# Swaps in a minibinder against a Trm112 family protein

The target is a Trm112 family protein from Pseudomonadota, possibly a single domain of it. Its site is a leucine-rich hydrophobic patch bordered by charged residues.

Target sequence: MDRKLLDLLCCPATRQPLALLTADELAAVNRGIAAGGISRIDGTAQQGALDAGLITRDRRTIYRVDDGIPVLLVDEGLAASQWPDLAR

Starting 74-residue minibinder: QIKVSEFKKFNLEKGEGYFIPLLPSGEEVAVLFKGKHLQVISKSYVKDYKIKKAKSIEEAEKISKEILEEIESQ

Structure prediction before any mutation:
Amino acid sequence: MDRKLLDLLCCPATRQPLALLTADELAAVNRGIAAGGISRIDGTAQQGALDAGLITRDRRTIYRVDDGIPVLLVDEGLAASQWPDLAR
Amino acid sequence: QIKVSEFKKFNLEKGEGYFIPLLPSGEEVAVLFKGKHLQVISKSYVKDYKIKKAKSIEEAEKISKEILEEIESQ
Repeated sequence: MDRKLLDLLCCPATRQPLALLTADELAAVNRGIAAGGISRIDGTAQQGALDAGLITRDRRTIYRVDDGIPVLLVDEGLAASQWPDLAR
Repeated sequence: QIKVSEFKKFNLEKGEGYFIPLLPSGEEVAVLFKGKHLQVISKSYVKDYKIKKAKSIEEAEKISKEILEEIESQ
């Protein structure tokens, strides 16, 4: 992901800074998605694996990155509580 | 005048891409295309615009220029 782009981003709901998920965190997120129990904030199912993910400073919300382009739509975010080990 | 000539990435099939213009004020902002949405993001604001999906780079540049000029005029 473009570092300059990352530095400009904020959470569209709270204005918090965003950080990239680590490789281990991304793998855990994608395992959950593959298992089929992961919902977006708007209630729809997240079906595709993430190329990368952005997490808020408070570690409550994950936004996906598709082909290096962040998807900063509140309704399409993922509550991190769906992965208890990530919410730490 | 706003320079929009350097999209960092643009997928024409999906109408998705981004670039990071420098406004005349000296502020850098991220312009993100997500199909029927365009977002302008800075540390000062997040603005979301409903658009018709851009079908060419030239169309995406035109849309961006119009929106950024409106933001600058305020």

Initially, binder Tyr18, Ile20, Leu32 and Ile41 cover target Leu5, Leu8, Leu9, Pro70 and Leu72. Binder Lys9 and Glu28 pair with target Asp67 and Lys4, respectively.

All structures and binding effects here are computed, not measured. Each variant is made from, and compared with, the incumbent, the best design so far. Residues belong to the binder unless marked as the target's.

## 1. p.Gly17Asp

Gly17, in strand 2, grazes target Ile69. The swap is predicted to impair binding and is dropped. Asp17 keeps that faint contact, but Lys9 loses its hydrogen bond and salt bridge to target Asp67, which may outweigh a new pairing of Lys8 with target Asp2.

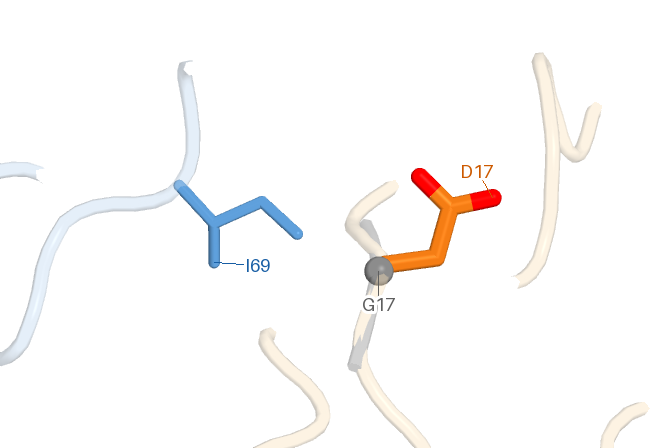
The p.Gly17Asp swap beside target Ile69, with the old residue gray, the new one orange and the target blue. Here and below, any dashes link polar atoms that lie close in one sampled model; the text goes by what most predictions agree on, which may be fewer bonds.

## 2. p.Leu12Asp + p.Ala30Val + p.Gln39Asn

Loop residue Leu12 has no lasting contact, while Ala30 in strand 3 brushes target Leu5 and Leu8. Gln39, in strand 4, hydrogen-bonds to the backbone of target Leu72. The predicted loss is large, and the incumbent stays. The binder can no longer be placed reliably. Asparagine may be too short to reach that backbone, but no swap is isolated.

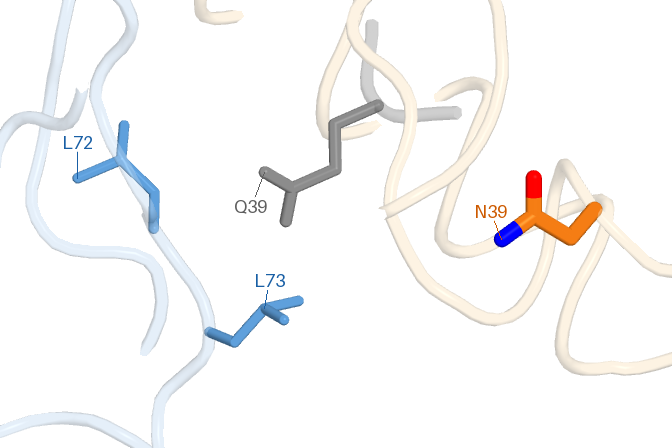
The p.Gln39Asn swap, overlaid on the earlier pose, with target Leu72 and Leu73.

## 3. p.Lys43Glu

Loop residue Lys43 lightly touches target Asp7, Leu8 and Arg15. Predicted binding is about unchanged, and the swap is not kept. Glu43 finds no stable partner, suggesting that those peripheral contacts matter little.

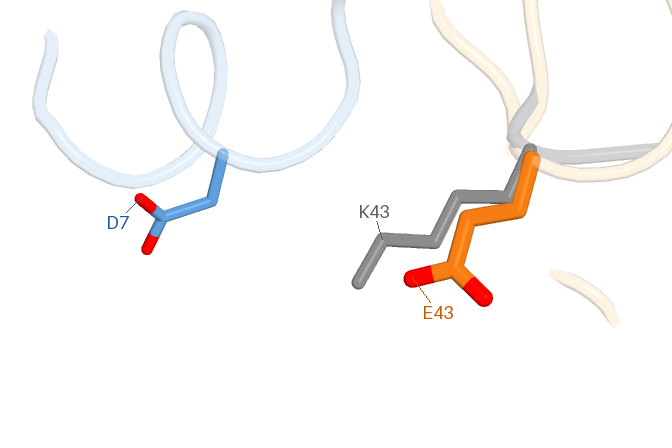
The p.Lys43Glu swap near target Asp7.

## 4. p.Ser44Asp

The backbone of loop residue Ser44 hydrogen-bonds to target Arg15. The variant is level by the score, so serine stays. Asp44 makes the same bond, which presumably depends little on the side chain.

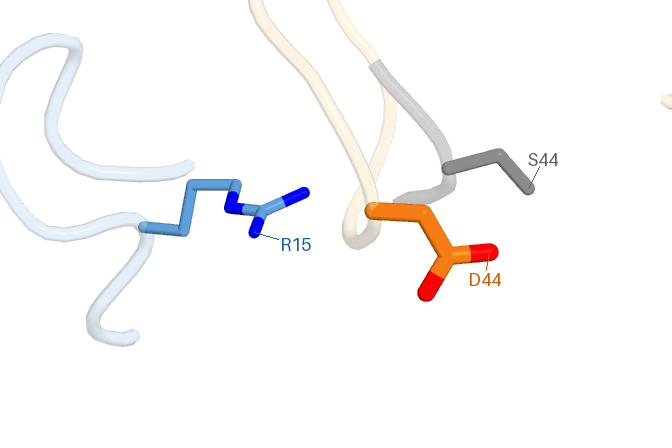
The p.Ser44Asp swap with target Arg15.

## 5. p.Phe7Asp + p.Glu16Ile + p.Tyr45Phe

Loop residue Phe7 has no persistent contact. Glu16 in strand 2 skims target Ile69, and Tyr45 in strand 5 skims target Arg15. A large predicted gain makes this variant the incumbent.

Asp7 forms a salt bridge with target Lys4, though close to the like-charged target Asp2. Ile16 rests against target Asp66 and Ile69, while Phe45 remains marginal. Asn11 gains a hydrogen bond to target Asp67, and Tyr18 trades its bond to target Asp2 for contact with target Ile69. Replacing a carboxylate with a hydrophobic group beside an acidic loop plausibly helps, although the swaps are not separated here.

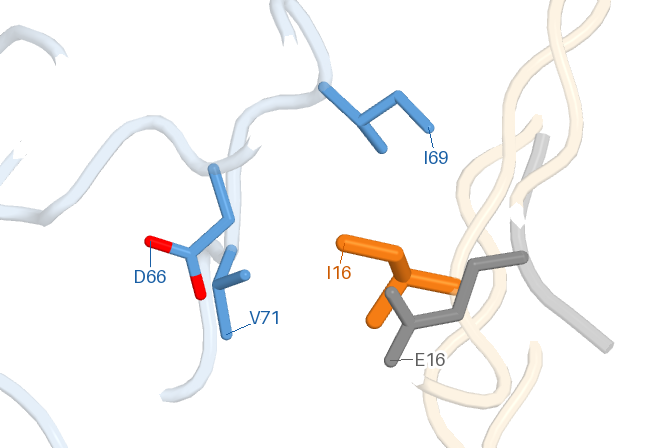
The p.Glu16Ile swap with target Asp66, Ile69 and Val71.

## 6. p.Lys14Thr

Loop residue Lys14 just reaches target Asp51 and Asp66. The variant is far inferior by the score and is discarded. Thr14 makes no lasting contact, Asn11 loses its bond to target Asp67, and Ile16 leaves target Asp66. The positive charge may help hold this region near the acidic surface.

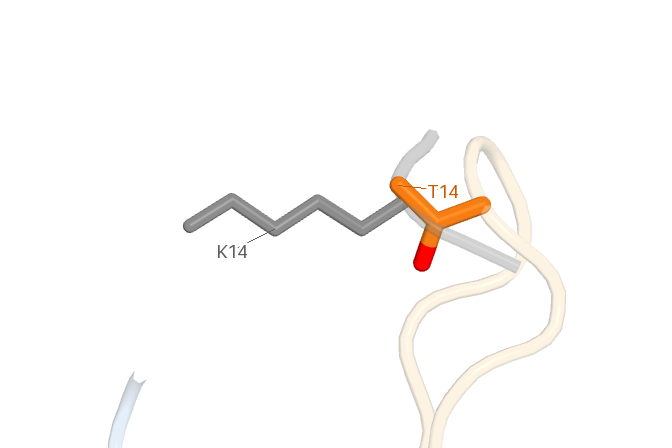
The p.Lys14Thr swap, with the old binder overlaid on the new pose and no target residue close enough to draw.

## 7. p.Ala30Ile + p.Gln39Tyr + p.Ile41Met

Ala30 now sits against target Leu8. In strand 4, Gln39 bonds to target Leu72 and Ile41 meets target Leu9. Together the swaps are predicted to impair binding greatly, and none is kept.

Ile30 touches target Leu5, Leu8 and Leu9. Tyr39 keeps the backbone bond and reaches target Pro12 and Leu73, while Met41 meets target Cys10, Pro12 and Leu72. However, Lys9 loses its salt bridge to target Asp67. Extra bulk in the centre may spoil the fit at the edge.

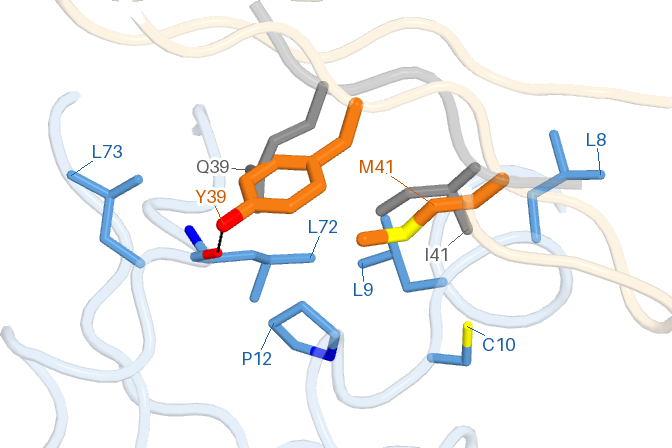
The p.Ile41Met and p.Gln39Tyr swaps with target Leu8, Leu9, Cys10, Pro12, Leu72 and Leu73.

## 8. p.Ser64Gly

Ser64, in the helix, has no stable target contact. The variant is superior by the score and becomes the incumbent. Gly64 has none either, so the contacts do not explain the gain.

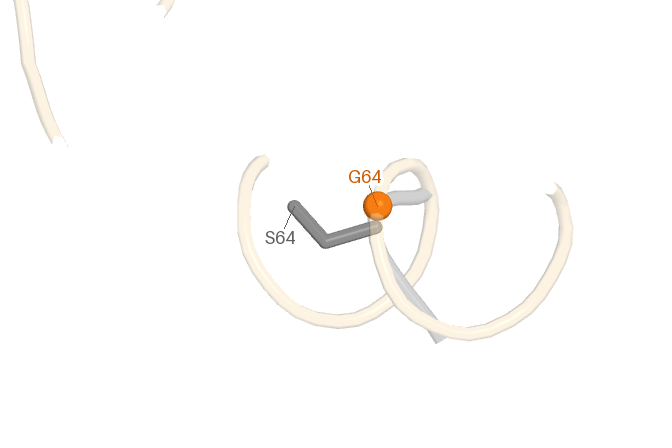
The p.Ser64Gly swap, with no target residue within drawing range.

## 9. p.Lys9Tyr + p.Ile16Lys + p.Val46Ser

Lys9, in strand 1, holds target Asp67 by a salt bridge and a hydrogen bond to its backbone. Ile16 touches target Asp66 and Ile69, and Val46 in strand 5 covers target Pro12. The result is a large predicted loss, and the incumbent stands.

The binder shifts position. Tyr9 retains only contact with target Ile69, Lys16 takes over the salt bridge, and Ser46 leaves target Pro12. A relocated charge pair apparently cannot make up for the combined losses.

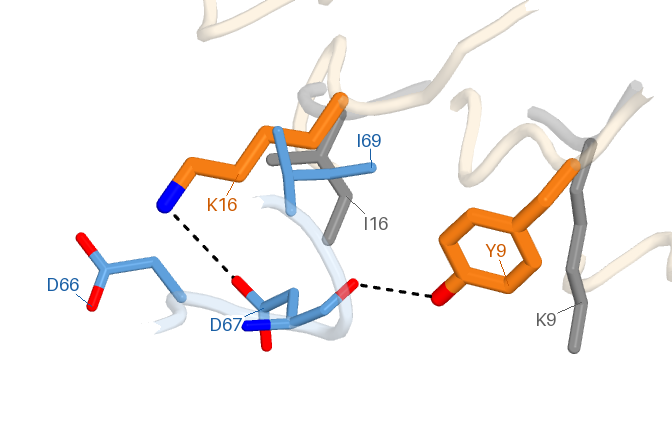
The p.Ile16Lys and p.Lys9Tyr swaps with target Asp66, Asp67 and Ile69, the old binder overlaid on the new pose.

## 10. p.Glu28His

Loop residue Glu28 pairs with target Lys4 and leans on target Leu8. Predicted binding hardly moves, so glutamate stays. His28 keeps only the leucine contact, suggesting that this salt bridge is dispensable.

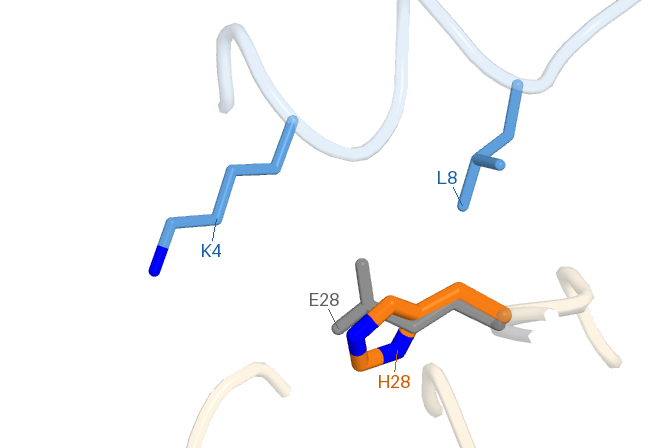
The p.Glu28His swap with target Lys4 and Leu8.

## 11. p.Leu32Ala

Leu32, in strand 3, nestles among target Leu9, Pro70 and Leu72. The swap is predicted to impair binding severely and is rejected. No dependable binding arrangement emerges, probably because a methyl group cannot fill this hydrophobic centre.

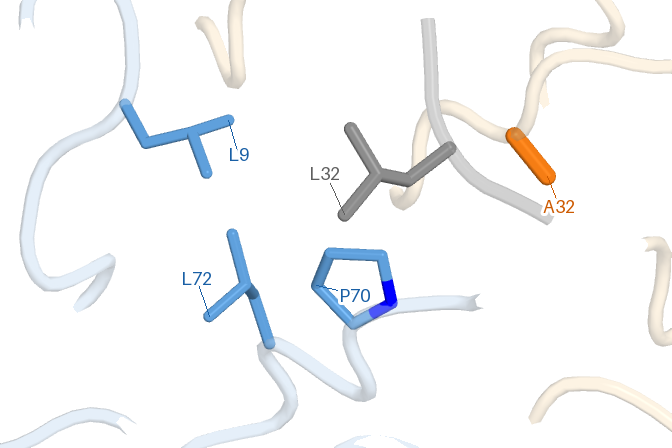
The p.Leu32Ala swap with target Leu9, Pro70 and Leu72.

## 12. p.Ile16Arg + p.Phe45Tyr + p.Lys65Ile

Ile16 contacts target Asp66 and Ile69, Phe45 grazes target Arg15, and helical Lys65 has no regular target partner. The variant is inferior by the score and is set aside.

Arg16 keeps both contacts and forms a salt bridge with target Asp66, but approaches target Arg64. Contacts at positions 45 and 65 are unchanged, while His37 and Gln39 lose target Leu73. Charge repulsion may contribute, though the three swaps are confounded.

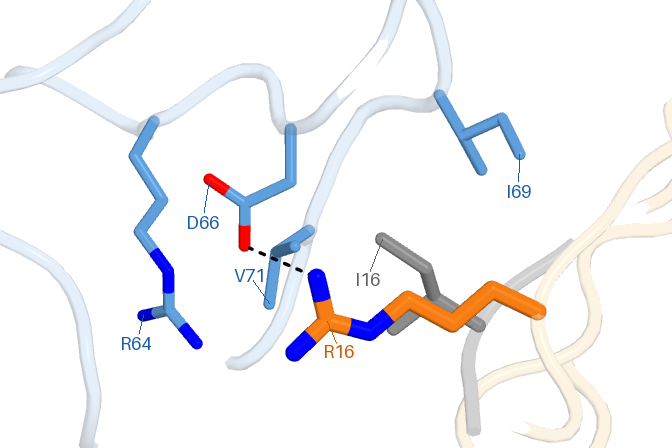
The p.Ile16Arg swap with target Arg64, Asp66, Ile69 and Val71.

## 13. p.Tyr18Phe

Tyr18, in strand 2, lies against target Leu5 and Ile69. The designs are comparable by the score, and tyrosine remains. Phe18 keeps both contacts and adds target Asp2, so the hydroxyl seems unnecessary.

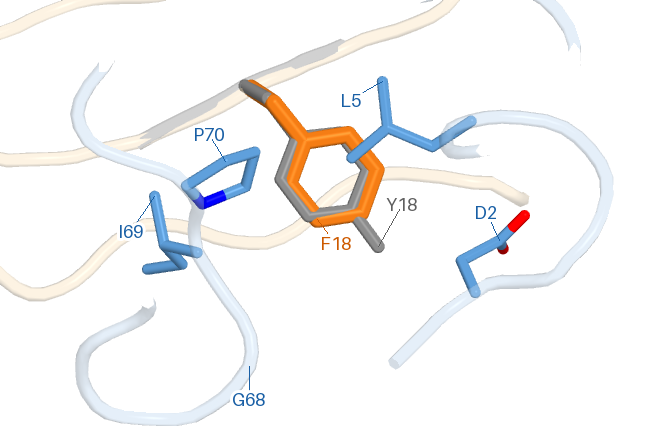
The p.Tyr18Phe swap with target Asp2, Leu5, Gly68, Ile69 and Pro70.

## 14. p.Ile16Arg

Ile16, resting against target Asp66 and Ile69, now changes alone. The predicted loss is large, and isoleucine stays. Arg16 forms salt bridges with target Asp66 and Asp67, but Lys9 loses its salt bridge and Asn11 its hydrogen bond to the latter. Both arginine variants lose contacts elsewhere, suggesting that a long, charged side chain here unsettles the wider interface.

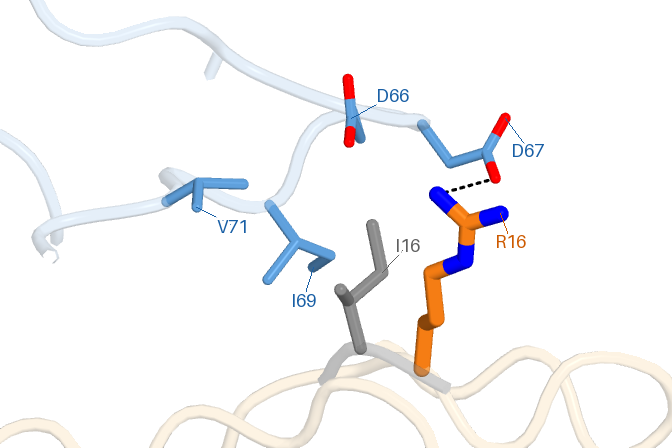
The p.Ile16Arg swap with target Asp66, Asp67, Ile69 and Val71.

## 15. p.Val4Leu

Loop residue Val4 makes no sustained target contact. The swap is predicted to improve binding and joins the incumbent. Leu4 makes none either, leaving the gain unexplained by contacts.

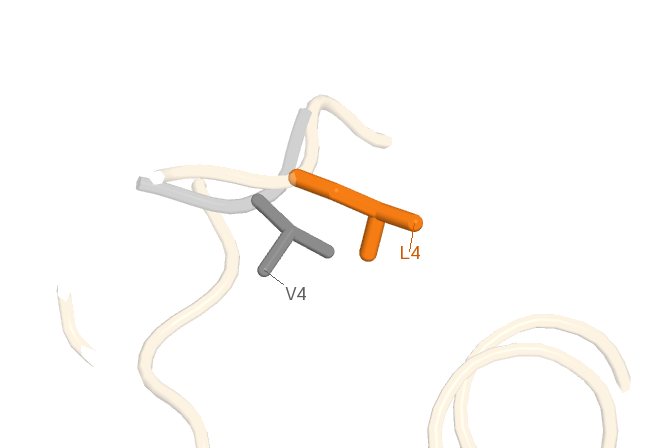
The p.Val4Leu swap, with no target residue near enough to show.

## 16. p.Tyr18Leu

Tyr18 still spans target Leu5 and Ile69. By the score, the variant is far inferior, and it is dropped. Leu18 touches the same pair, yet Lys9 loses its bond to the backbone of target Asp67, and Asp7 no longer presses against target Lys4. Since phenylalanine is tolerated, a flat aromatic ring probably helps seat the binder.

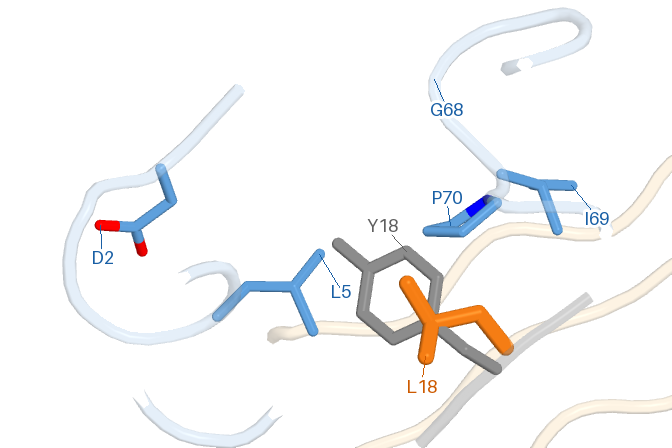
The p.Tyr18Leu swap with target Asp2, Leu5, Gly68, Ile69 and Pro70.

## 17. p.Asp7Ser

Loop residue Asp7 pairs with target Lys4 while lying near target Asp2. Predicted binding is essentially the same, and aspartate stays. Ser7 only brushes both residues, so the lost attraction and relieved repulsion may cancel.

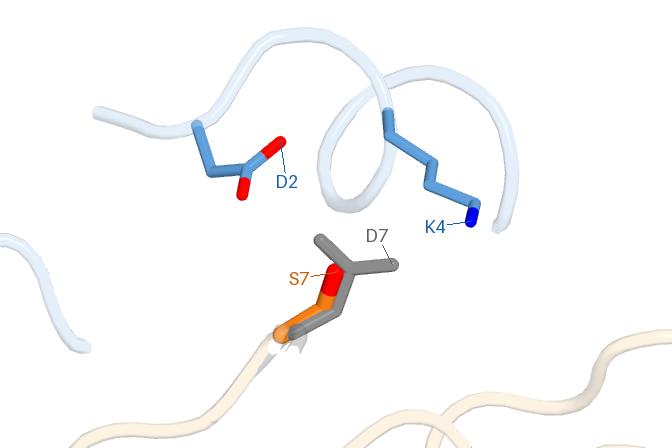
The p.Asp7Ser swap with target Asp2 and Lys4.

## The best design and what the target wants

Final sequence: QIKLSEDKKFNLEKGIGYFIPLLPSGEEVAVLFKGKHLQVISKSFVKDYKIKKAKSIEEAEKIGKEILEEIESQ

This design carries p.Val4Leu + p.Phe7Asp + p.Glu16Ile + p.Tyr45Phe + p.Ser64Gly. It is far superior to the start by the score, and its interface is predicted with confidence.

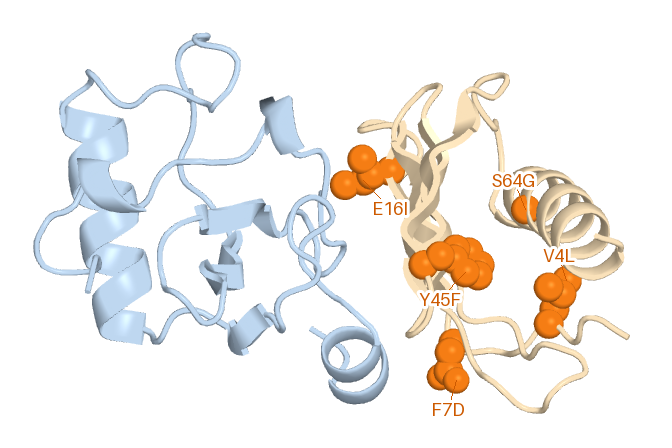
The final complex, with the target pale blue, the binder pale orange and side chains that differ from the start as orange spheres.

The predictions favor a closely fitted hydrophobic face: leucine at binder position 32 against target Leu9, Pro70 and Leu72, an aromatic ring at 18 over target Leu5 and Ile69, and isoleucine rather than a charged residue at 16. Beside the target's acidic loop, they favor keeping Lys14 and the bonds from Lys9 and Asn11 to target Asp67. Ile20, Ala30, Lys34, Gln39, Ile41 and Val46 also line the modelled interface, though none is tested alone. Positions 7, 28, 43 and 44 tolerate the swaps tried, while Leu4 and Gly64 are favored for reasons the contacts do not reveal.

The predictions argue against shrinking Leu32, losing the ring at 18, placing arginine at 16 or aspartate at 17, and crowding positions 30, 39 and 41 together. They give little reason to add salt bridges at the expense of established contacts.